Fitting a nanobody to a Veillonella DUF370 protein

How does a binder cover greasy side chains while accommodating the amides and charges right beside them? That is the problem posed by this site on a DUF370 domain-containing protein from Veillonella, where a helical surface of mixed chemistry adjoins a strand.

Target sequence: MYLDVGFGYKLAVNEIYALLPINILSVKNLALEKRKQGKMIRATKGRKGRSLLLLKNGMVCVSAYTTDEIVNNIHELNIVNRNGGKLDDE

Starting nanobody: DVQLVESGGGLVQAGGSLGLSCAASGTDIRSGRMGWYRQAPGKQREMVATSIIFDILEYADSAKGRFTISRDNAKNTVYLQMNSLKPEDTAVYYCNYEIYYSRTSKDSYWGQGTQVTVSS

All structures and binding outcomes here are computed, not measured. Residues are numbered sequentially along each chain, without an antibody numbering scheme. Every mutation is in the binder, and each round starts from the best design so far, called the parent.

Round 1. Q: In the binder's CDR2 loop, Ile56 rests against target Ile16, Ala18 and Ile74, while Leu57 contacts target Tyr17 and pairs its backbone with Tyr17 and Leu19. What is the verdict on Ile56Val with Leu57Phe: tighter, looser or the same predicted binding? A: Much looser, with no reliable placement on the target. Shrinking one side chain and enlarging its neighbour may spoil the fit along the strand.

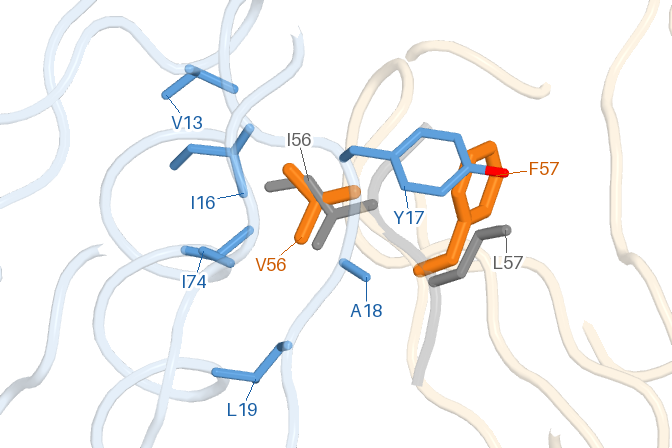
Ile56Val and Leu57Phe near target Ile16, Tyr17, Ala18 and Leu19, with old side chains gray, new ones orange and target residues blue. Here and below, any dashes link polar atoms that lie close in one sampled model; the text follows the consensus of the predictions, so the two can differ.

Round 2. Q: In CDR3, Tyr101 grazes target Ile79, Arg82 and Asp88, and Ser102 grazes Ile79, Asp88 and Glu90. Can Tyr101Phe with Ser102Phe be expected to out-bind the parent? A: No, it falls far short, and its position becomes uncertain. Losing two hydroxyls near charged groups may be costly, but such faint contacts explain little.

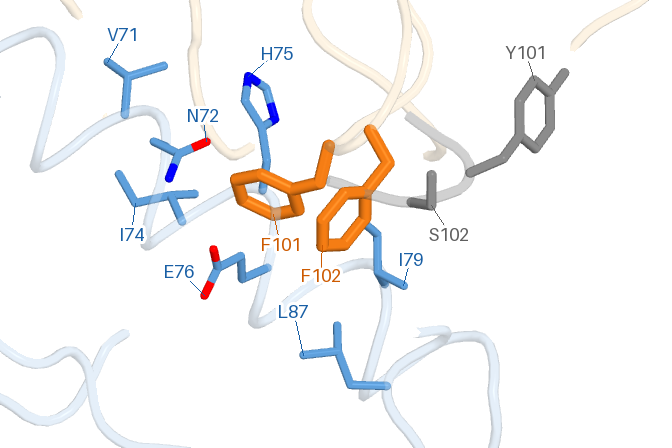
Tyr101Phe and Ser102Phe overlaid on the parent's pose, near target His75, Glu76 and Ile79.

Round 3. Q: In CDR2, Ile53 touches target Asn78, Phe54 nestles among Met1, Val13, Ile74, Leu77 and Asn78, and Glu58 lies near the like-charged Asp68. Is the Ile53Val, Phe54Glu, Glu58Arg variant predicted to bind more strongly? A: No, it appears far weaker, and no trustworthy complex emerges. Placing a carboxylate in a largely hydrophobic pocket plausibly outweighs any relief of charge repulsion.

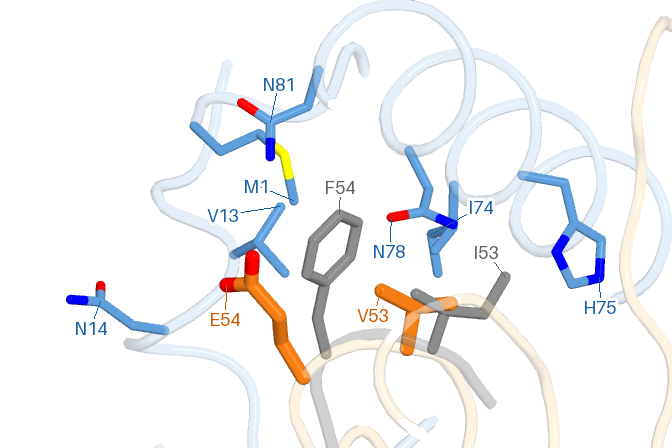
Phe54Glu and Ile53Val beside target Met1, Val13, Ile74 and Asn78.

Round 4. Q: CDR2 residues Ile52 and Ile53 lean on target Ile74 and Asn78, respectively. Do Ile52Leu and Ile53Thr leave predicted affinity unchanged? A: No, it actually increases, and both mutations are carried forward. Leu52 now meets target Val71, while Thr53 stays against Asn78. Leucine's different branching may fit the helix better, and threonine may suit a polar amide neighbour, but their contributions cannot be separated.

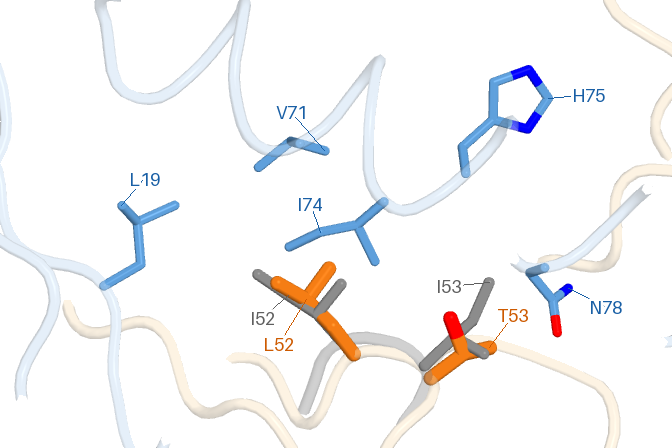
Ile52Leu and Ile53Thr beside target Val71, Ile74 and Asn78.

Round 5. Q: Binder Phe54 now contacts target Val13, Ile74, Leu77, Asn78 and Asn81. In CDR3, Tyr100 lies against target His75 and Ile79, with a backbone hydrogen bond to Arg82. Up, down or flat: how do Phe54Tyr and Tyr100Phe affect computed binding? A: Sharply down, with no dependable binding geometry. One ring gains a hydroxyl and another loses one, and the parent's contacts do not explain so large an effect.

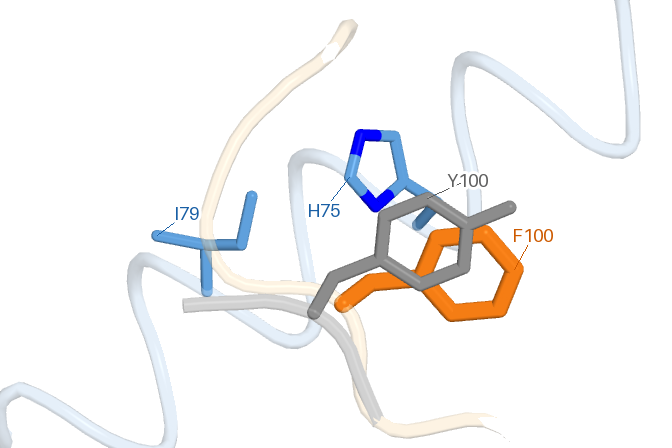
Tyr100Phe overlaid on the parent's pose, beside target His75 and Ile79.

Round 6. Q: Binder Thr53 touches target Asn78. In CDR3, Ile99 meets target Arg82, and Arg103 forms a salt bridge with Glu76. Is the modelled interaction likely to be reinforced by Thr53Val, Ile99Leu and Arg103Tyr? A: No, it is likely badly undermined, and the new contacts are uncertain. Tyrosine cannot replace arginine's positive charge, so the lost salt bridge is one suspect.

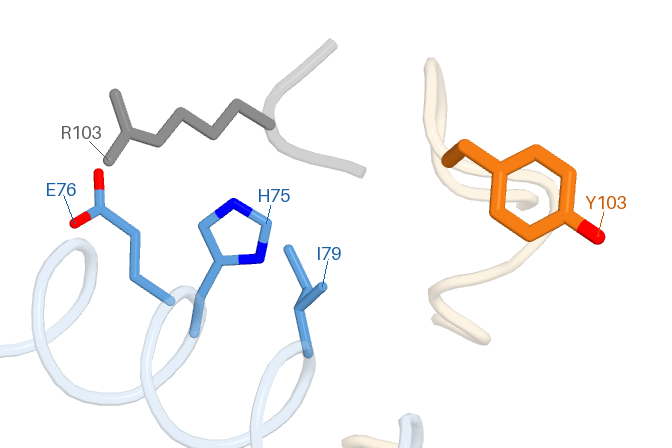
Arg103Tyr superimposed on the parent's pose, near target His75, Glu76 and Ile79.

Round 7. Q: Binder Phe54 occupies the pocket around target Val13, Ile74 and Leu77, whereas Asp107 in CDR3 has no steady target partner. Is predicted binding tighter, looser or the same with Phe54Glu and Asp107Glu? A: Far looser, without a credible docked arrangement. Since Asp107Glu is conservative and has no steady contact to lose, trading the pocket's ring for a charge is the likelier cause.

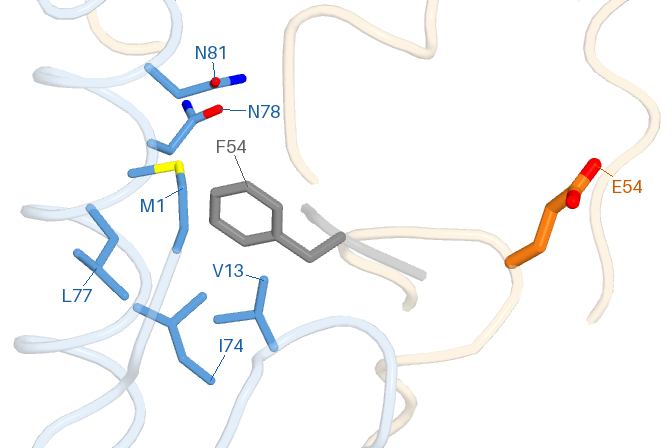
Phe54Glu overlaid on the parent's pose, among target Val13, Ile74, Leu77 and Asn78.

Round 8. Q: Ser31 in CDR1 brushes target Asn78 and Arg82, binder Thr53 meets Asn78, and binder Ile56 covers Ile16, Ala18 and Ile74. Can the Ser31Gly, Thr53Ile, Ile56Asp variant out-bind the parent in the model? A: No, it falls far short and cannot be placed reliably. Aspartate probably pays heavily to shed water against a nonpolar patch, though the other mutations may contribute.

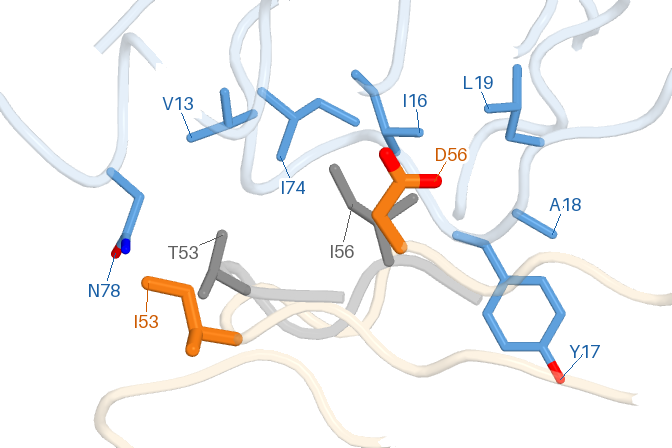
Ile56Asp and Thr53Ile laid over the parent's pose, near target Ile16, Ala18, Ile74 and Asn78.

Round 9. Q: Binder Tyr100 rests on target His75 and Ile79, while its neighbours Tyr101 and Ser102 only skim Ile79, with Tyr101 also near Arg82. Is the Tyr100Phe, Tyr101His, Ser102Val variant predicted to bind more strongly? A: No, it appears much weaker, with an unresolved interface. Three consecutive substitutions might reshape CDR3, but the contacts single out none of them.

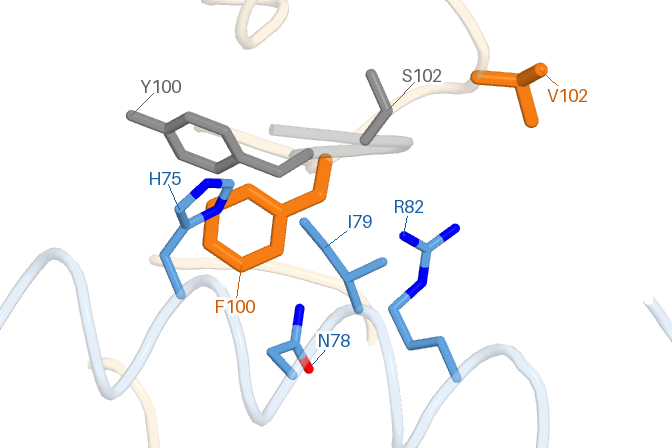
Tyr100Phe and Ser102Val overlaid on the parent's pose, near target His75, Ile79 and Arg82.

Round 10. Q: Binder Thr53 adjoins target Asn78, and binder Arg103 pairs with Glu76. Do Thr53Leu and Arg103Tyr leave predicted affinity intact? A: No, it drops steeply, and the model settles on no clear complex. Both variants containing Arg103Tyr fare poorly, which suggests that the salt bridge matters. Both also replace Thr53, however, so neither isolates it.

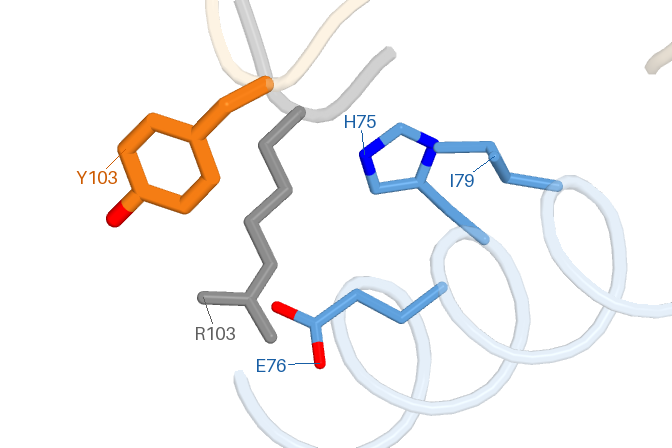
Arg103Tyr laid over the parent's pose, beside target His75, Glu76 and Ile79.

Round 11. Q: Binder Thr53 and Phe54 both touch target Asn78, and the ring also reaches Val13, Ile74, Leu77 and Asn81. Does computed binding go up, go down or stay flat with Thr53Asn and Phe54Trp? A: Far down, leaving the binder's orientation in doubt. The larger ring may be hard to seat in this parent, or asparagine may disturb the loop beside it.

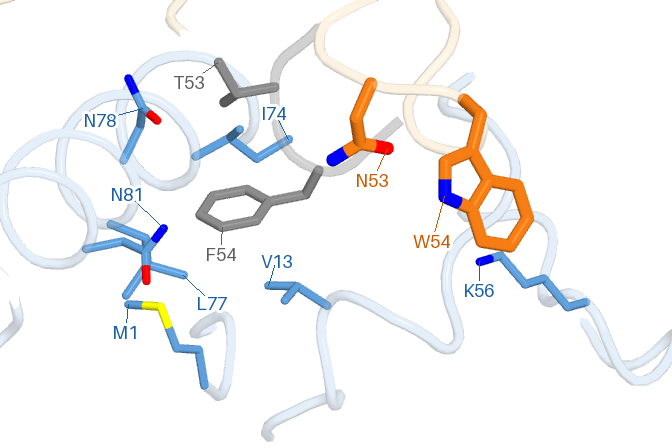
Phe54Trp and Thr53Asn superimposed on the parent's pose, near target Val13, Ile74, Leu77 and Asn78.

Round 12. Q: Binder Ser31 lightly touches target Asn78 and Arg82, and binder Glu58 has only glancing contact with Leu19, Thr67 and Val71. Are Ser31Trp and Glu58Leu expected to reinforce the interaction? A: No, they likely undermine it severely, and no convincing placement remains. Tryptophan may crowd the interface's edge, or leucine may fit poorly. The slight original contacts cannot decide between these possibilities.

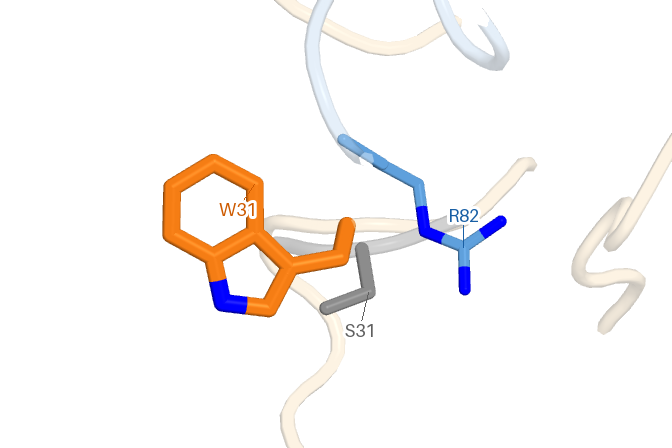
Ser31Trp overlaid on the parent's pose, beside target Arg82.

Round 13. Q: Binder Leu52 sits against target Val71, while binder Tyr101 and Ser102 brush Ile79. What is the predicted verdict on Leu52Arg, Tyr101His and Ser102Leu: tighter, looser or the same? A: Much looser, with no interface reliable enough to inspect. A long, charged arginine seems a poor partner for valine, although the CDR3 changes may share the blame.

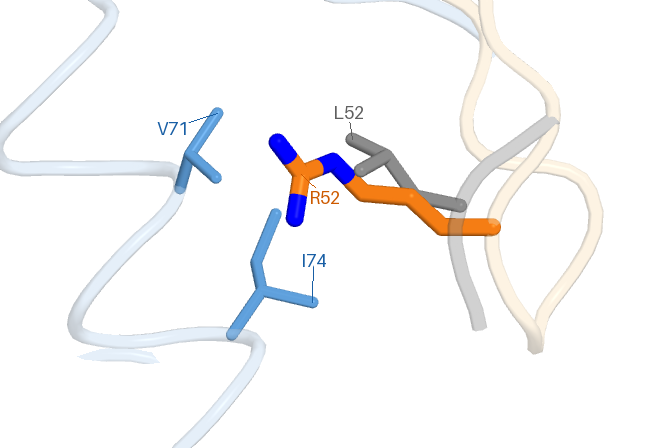
Leu52Arg laid over the parent's pose, near target Val71 and Ile74.

Round 14. Q: Binder Phe54 sits among target Val13, Ile74 and Leu77, its neighbour Asp55 grazes Tyr17, and binder Ser102 grazes Ile79. Can the Phe54Tyr, Asp55Val, Ser102His variant be expected to out-bind the parent? A: No, it falls far short, and its docking is uncertain. Aspartate often supports tight turns that valine tolerates poorly, so loop shape may matter, but the contacts establish no cause.

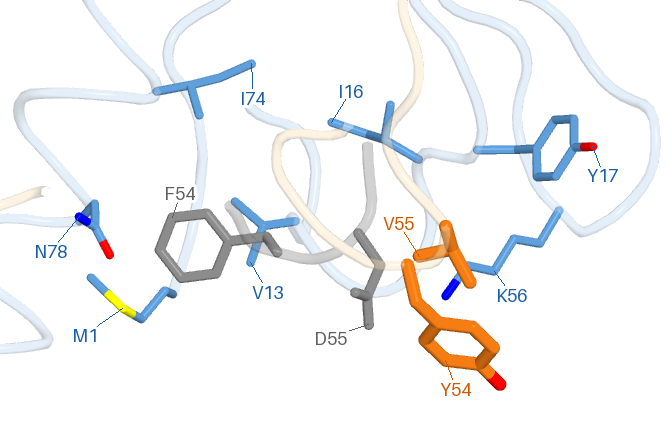
Phe54Tyr and Asp55Val overlaid on the parent's pose, near target Val13, Tyr17 and Ile74.

Round 15. Q: Binder Phe54 fills the pocket by target Leu77 and Asn78, binder Glu58 skims Leu19, Thr67 and Val71, and binder Tyr100 covers His75 and Ile79. Is the Phe54Tyr, Glu58Val, Tyr100Phe variant predicted to bind more strongly? A: Yes, it appears stronger and becomes the parent. Tyr54 stays in the pocket and hydrogen-bonds to the backbone of target Leu77 and Asn78. Val58 settles against target Leu19, and Phe100 preserves the tyrosine's contacts, although framework Lys64 loses touch with target Leu20. This variant differs from that of round 5 only by Glu58Val, so that mutation makes the difference in this combination, probably by replacing a charge with a compact partner for leucine.

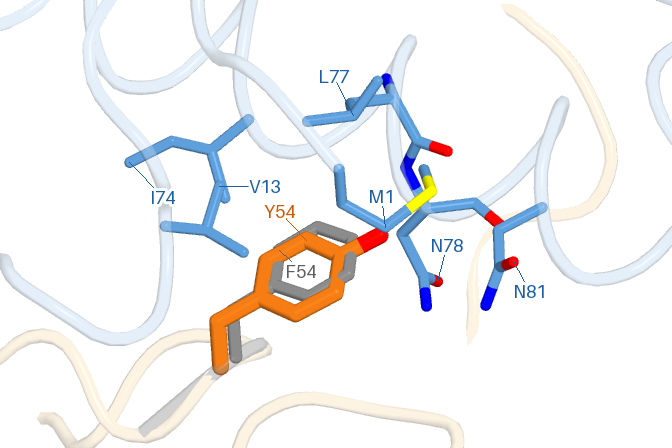
Phe54Tyr among target Val13, Ile74, Leu77 and Asn78.

Round 16. Q: Binder Ser31 just reaches target Asn78 and Arg82. Binder Phe100 lies on His75 and Ile79, with a backbone hydrogen bond to Arg82. Do Ser31Ile and Phe100Thr leave computed affinity intact? A: No, it drops greatly. Yet Ile31 makes a backbone hydrogen bond to target Asn78, and Thr100 keeps the same partners, so the contacts do not explain the loss. Threonine may cover less surface than a ring, or isoleucine may be awkward in CDR1.

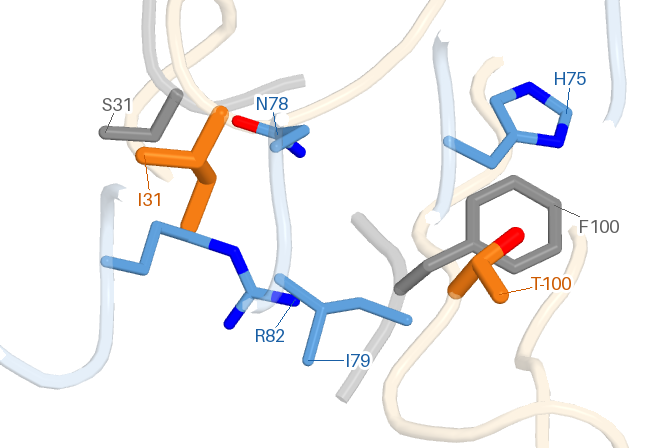
Phe100Thr and Ser31Ile beside target His75, Asn78, Ile79 and Arg82.

Round 17. Q: Binder Tyr54 bonds to target Leu77 and Asn78 from within the pocket, binder Ile56 covers Ile16, Ala18 and Ile74, and binder Ser102 brushes Ile79 and Asp88. Up, down or flat: where do Tyr54Asp, Ile56Val and Ser102Lys send predicted binding? A: Steeply down, with no well-defined complex. As with glutamate earlier, an acid probably suits the pocket poorly, and shortening Ile56 may remove further nonpolar contact.

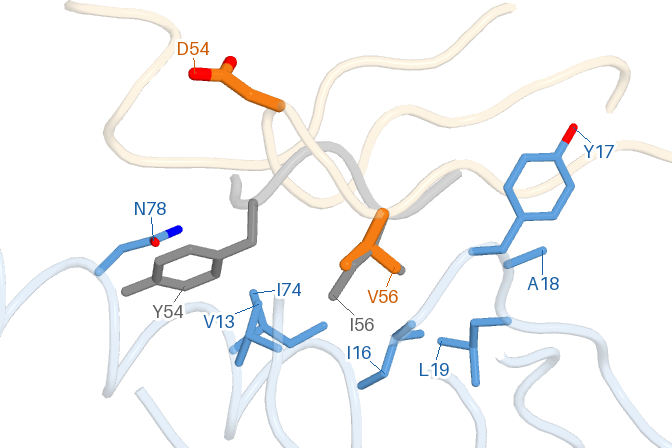
Ile56Val and Tyr54Asp near target Val13, Ile16, Ala18 and Ile74.

Round 18. Q: Binder Ser31 skims target Asn78 and Arg82, while binder Tyr54 contacts Val13 and Ile74 and bonds to Leu77 and Asn78. Is the modelled interaction likely to be reinforced by Ser31Arg and Tyr54Trp? A: No, it is likely left about as is, and the parent stays. Trp54 loses the hydrogen bonds but additionally reaches target Met1 and Asn81. Arg31 makes a backbone hydrogen bond to target Asn78 but approaches the positively charged Arg82. These gains and costs may cancel.

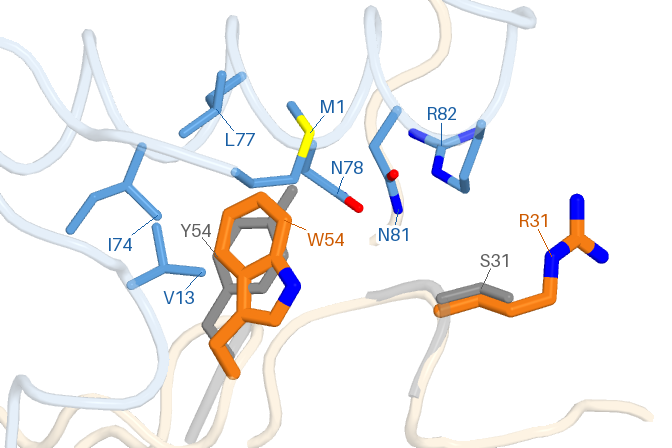
Tyr54Trp and Ser31Arg near target Met1, Leu77, Asn78, Asn81 and Arg82.

The best design is that of round 15, carrying Ile52Leu, Ile53Thr, Phe54Tyr, Glu58Val and Tyr100Phe. It is predicted to bind far better than the start, with moderate confidence in its interface.

Final nanobody: DVQLVESGGGLVQAGGSLGLSCAASGTDIRSGRMGWYRQAPGKQREMVATSLTYDILVYADSAKGRFTISRDNAKNTVYLQMNSLKPEDTAVYYCNYEIFYSRTSKDSYWGQGTQVTVSS

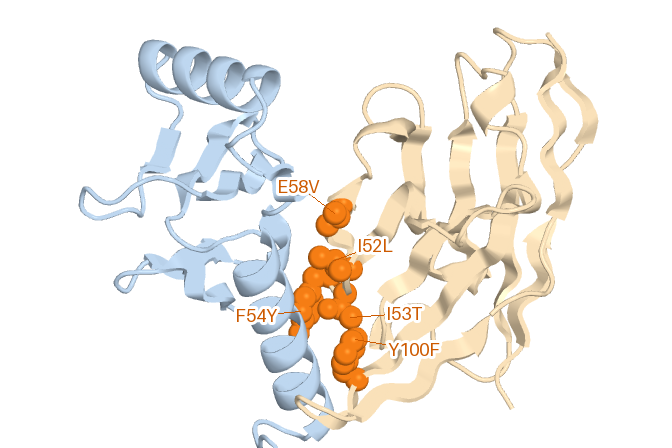
The whole final complex, with the target pale blue, the binder pale orange and side chains that differ from the start as orange spheres.

What does this target want from a binder? In CDR2, the predictions favor an aromatic ring at position 54, in the pocket around target Val13, Ile74 and Leu77. Nonpolar side chains flank it: leucine at 52 against target Val71, isoleucine at 56 against Ile16, Ala18 and Ile74, and valine at 58 against Leu19. Binder Thr53 meets target Asn78, and the backbone of binder Leu57 pairs with the target strand. Context matters, since tyrosine and tryptophan at 54 fare well here only in designs that also carry Val58.

In CDR3, the favored design sets a ring at 100 against target His75 and Ile79, Ile99 against target Arg82, and a positive charge at 103 opposite target Glu76. The predictions argue most consistently against an acid at binder position 54, and more tentatively against charges at 52 or 56, a small residue at 100, or losing Arg103. Each of those warnings comes from mutations made in combination.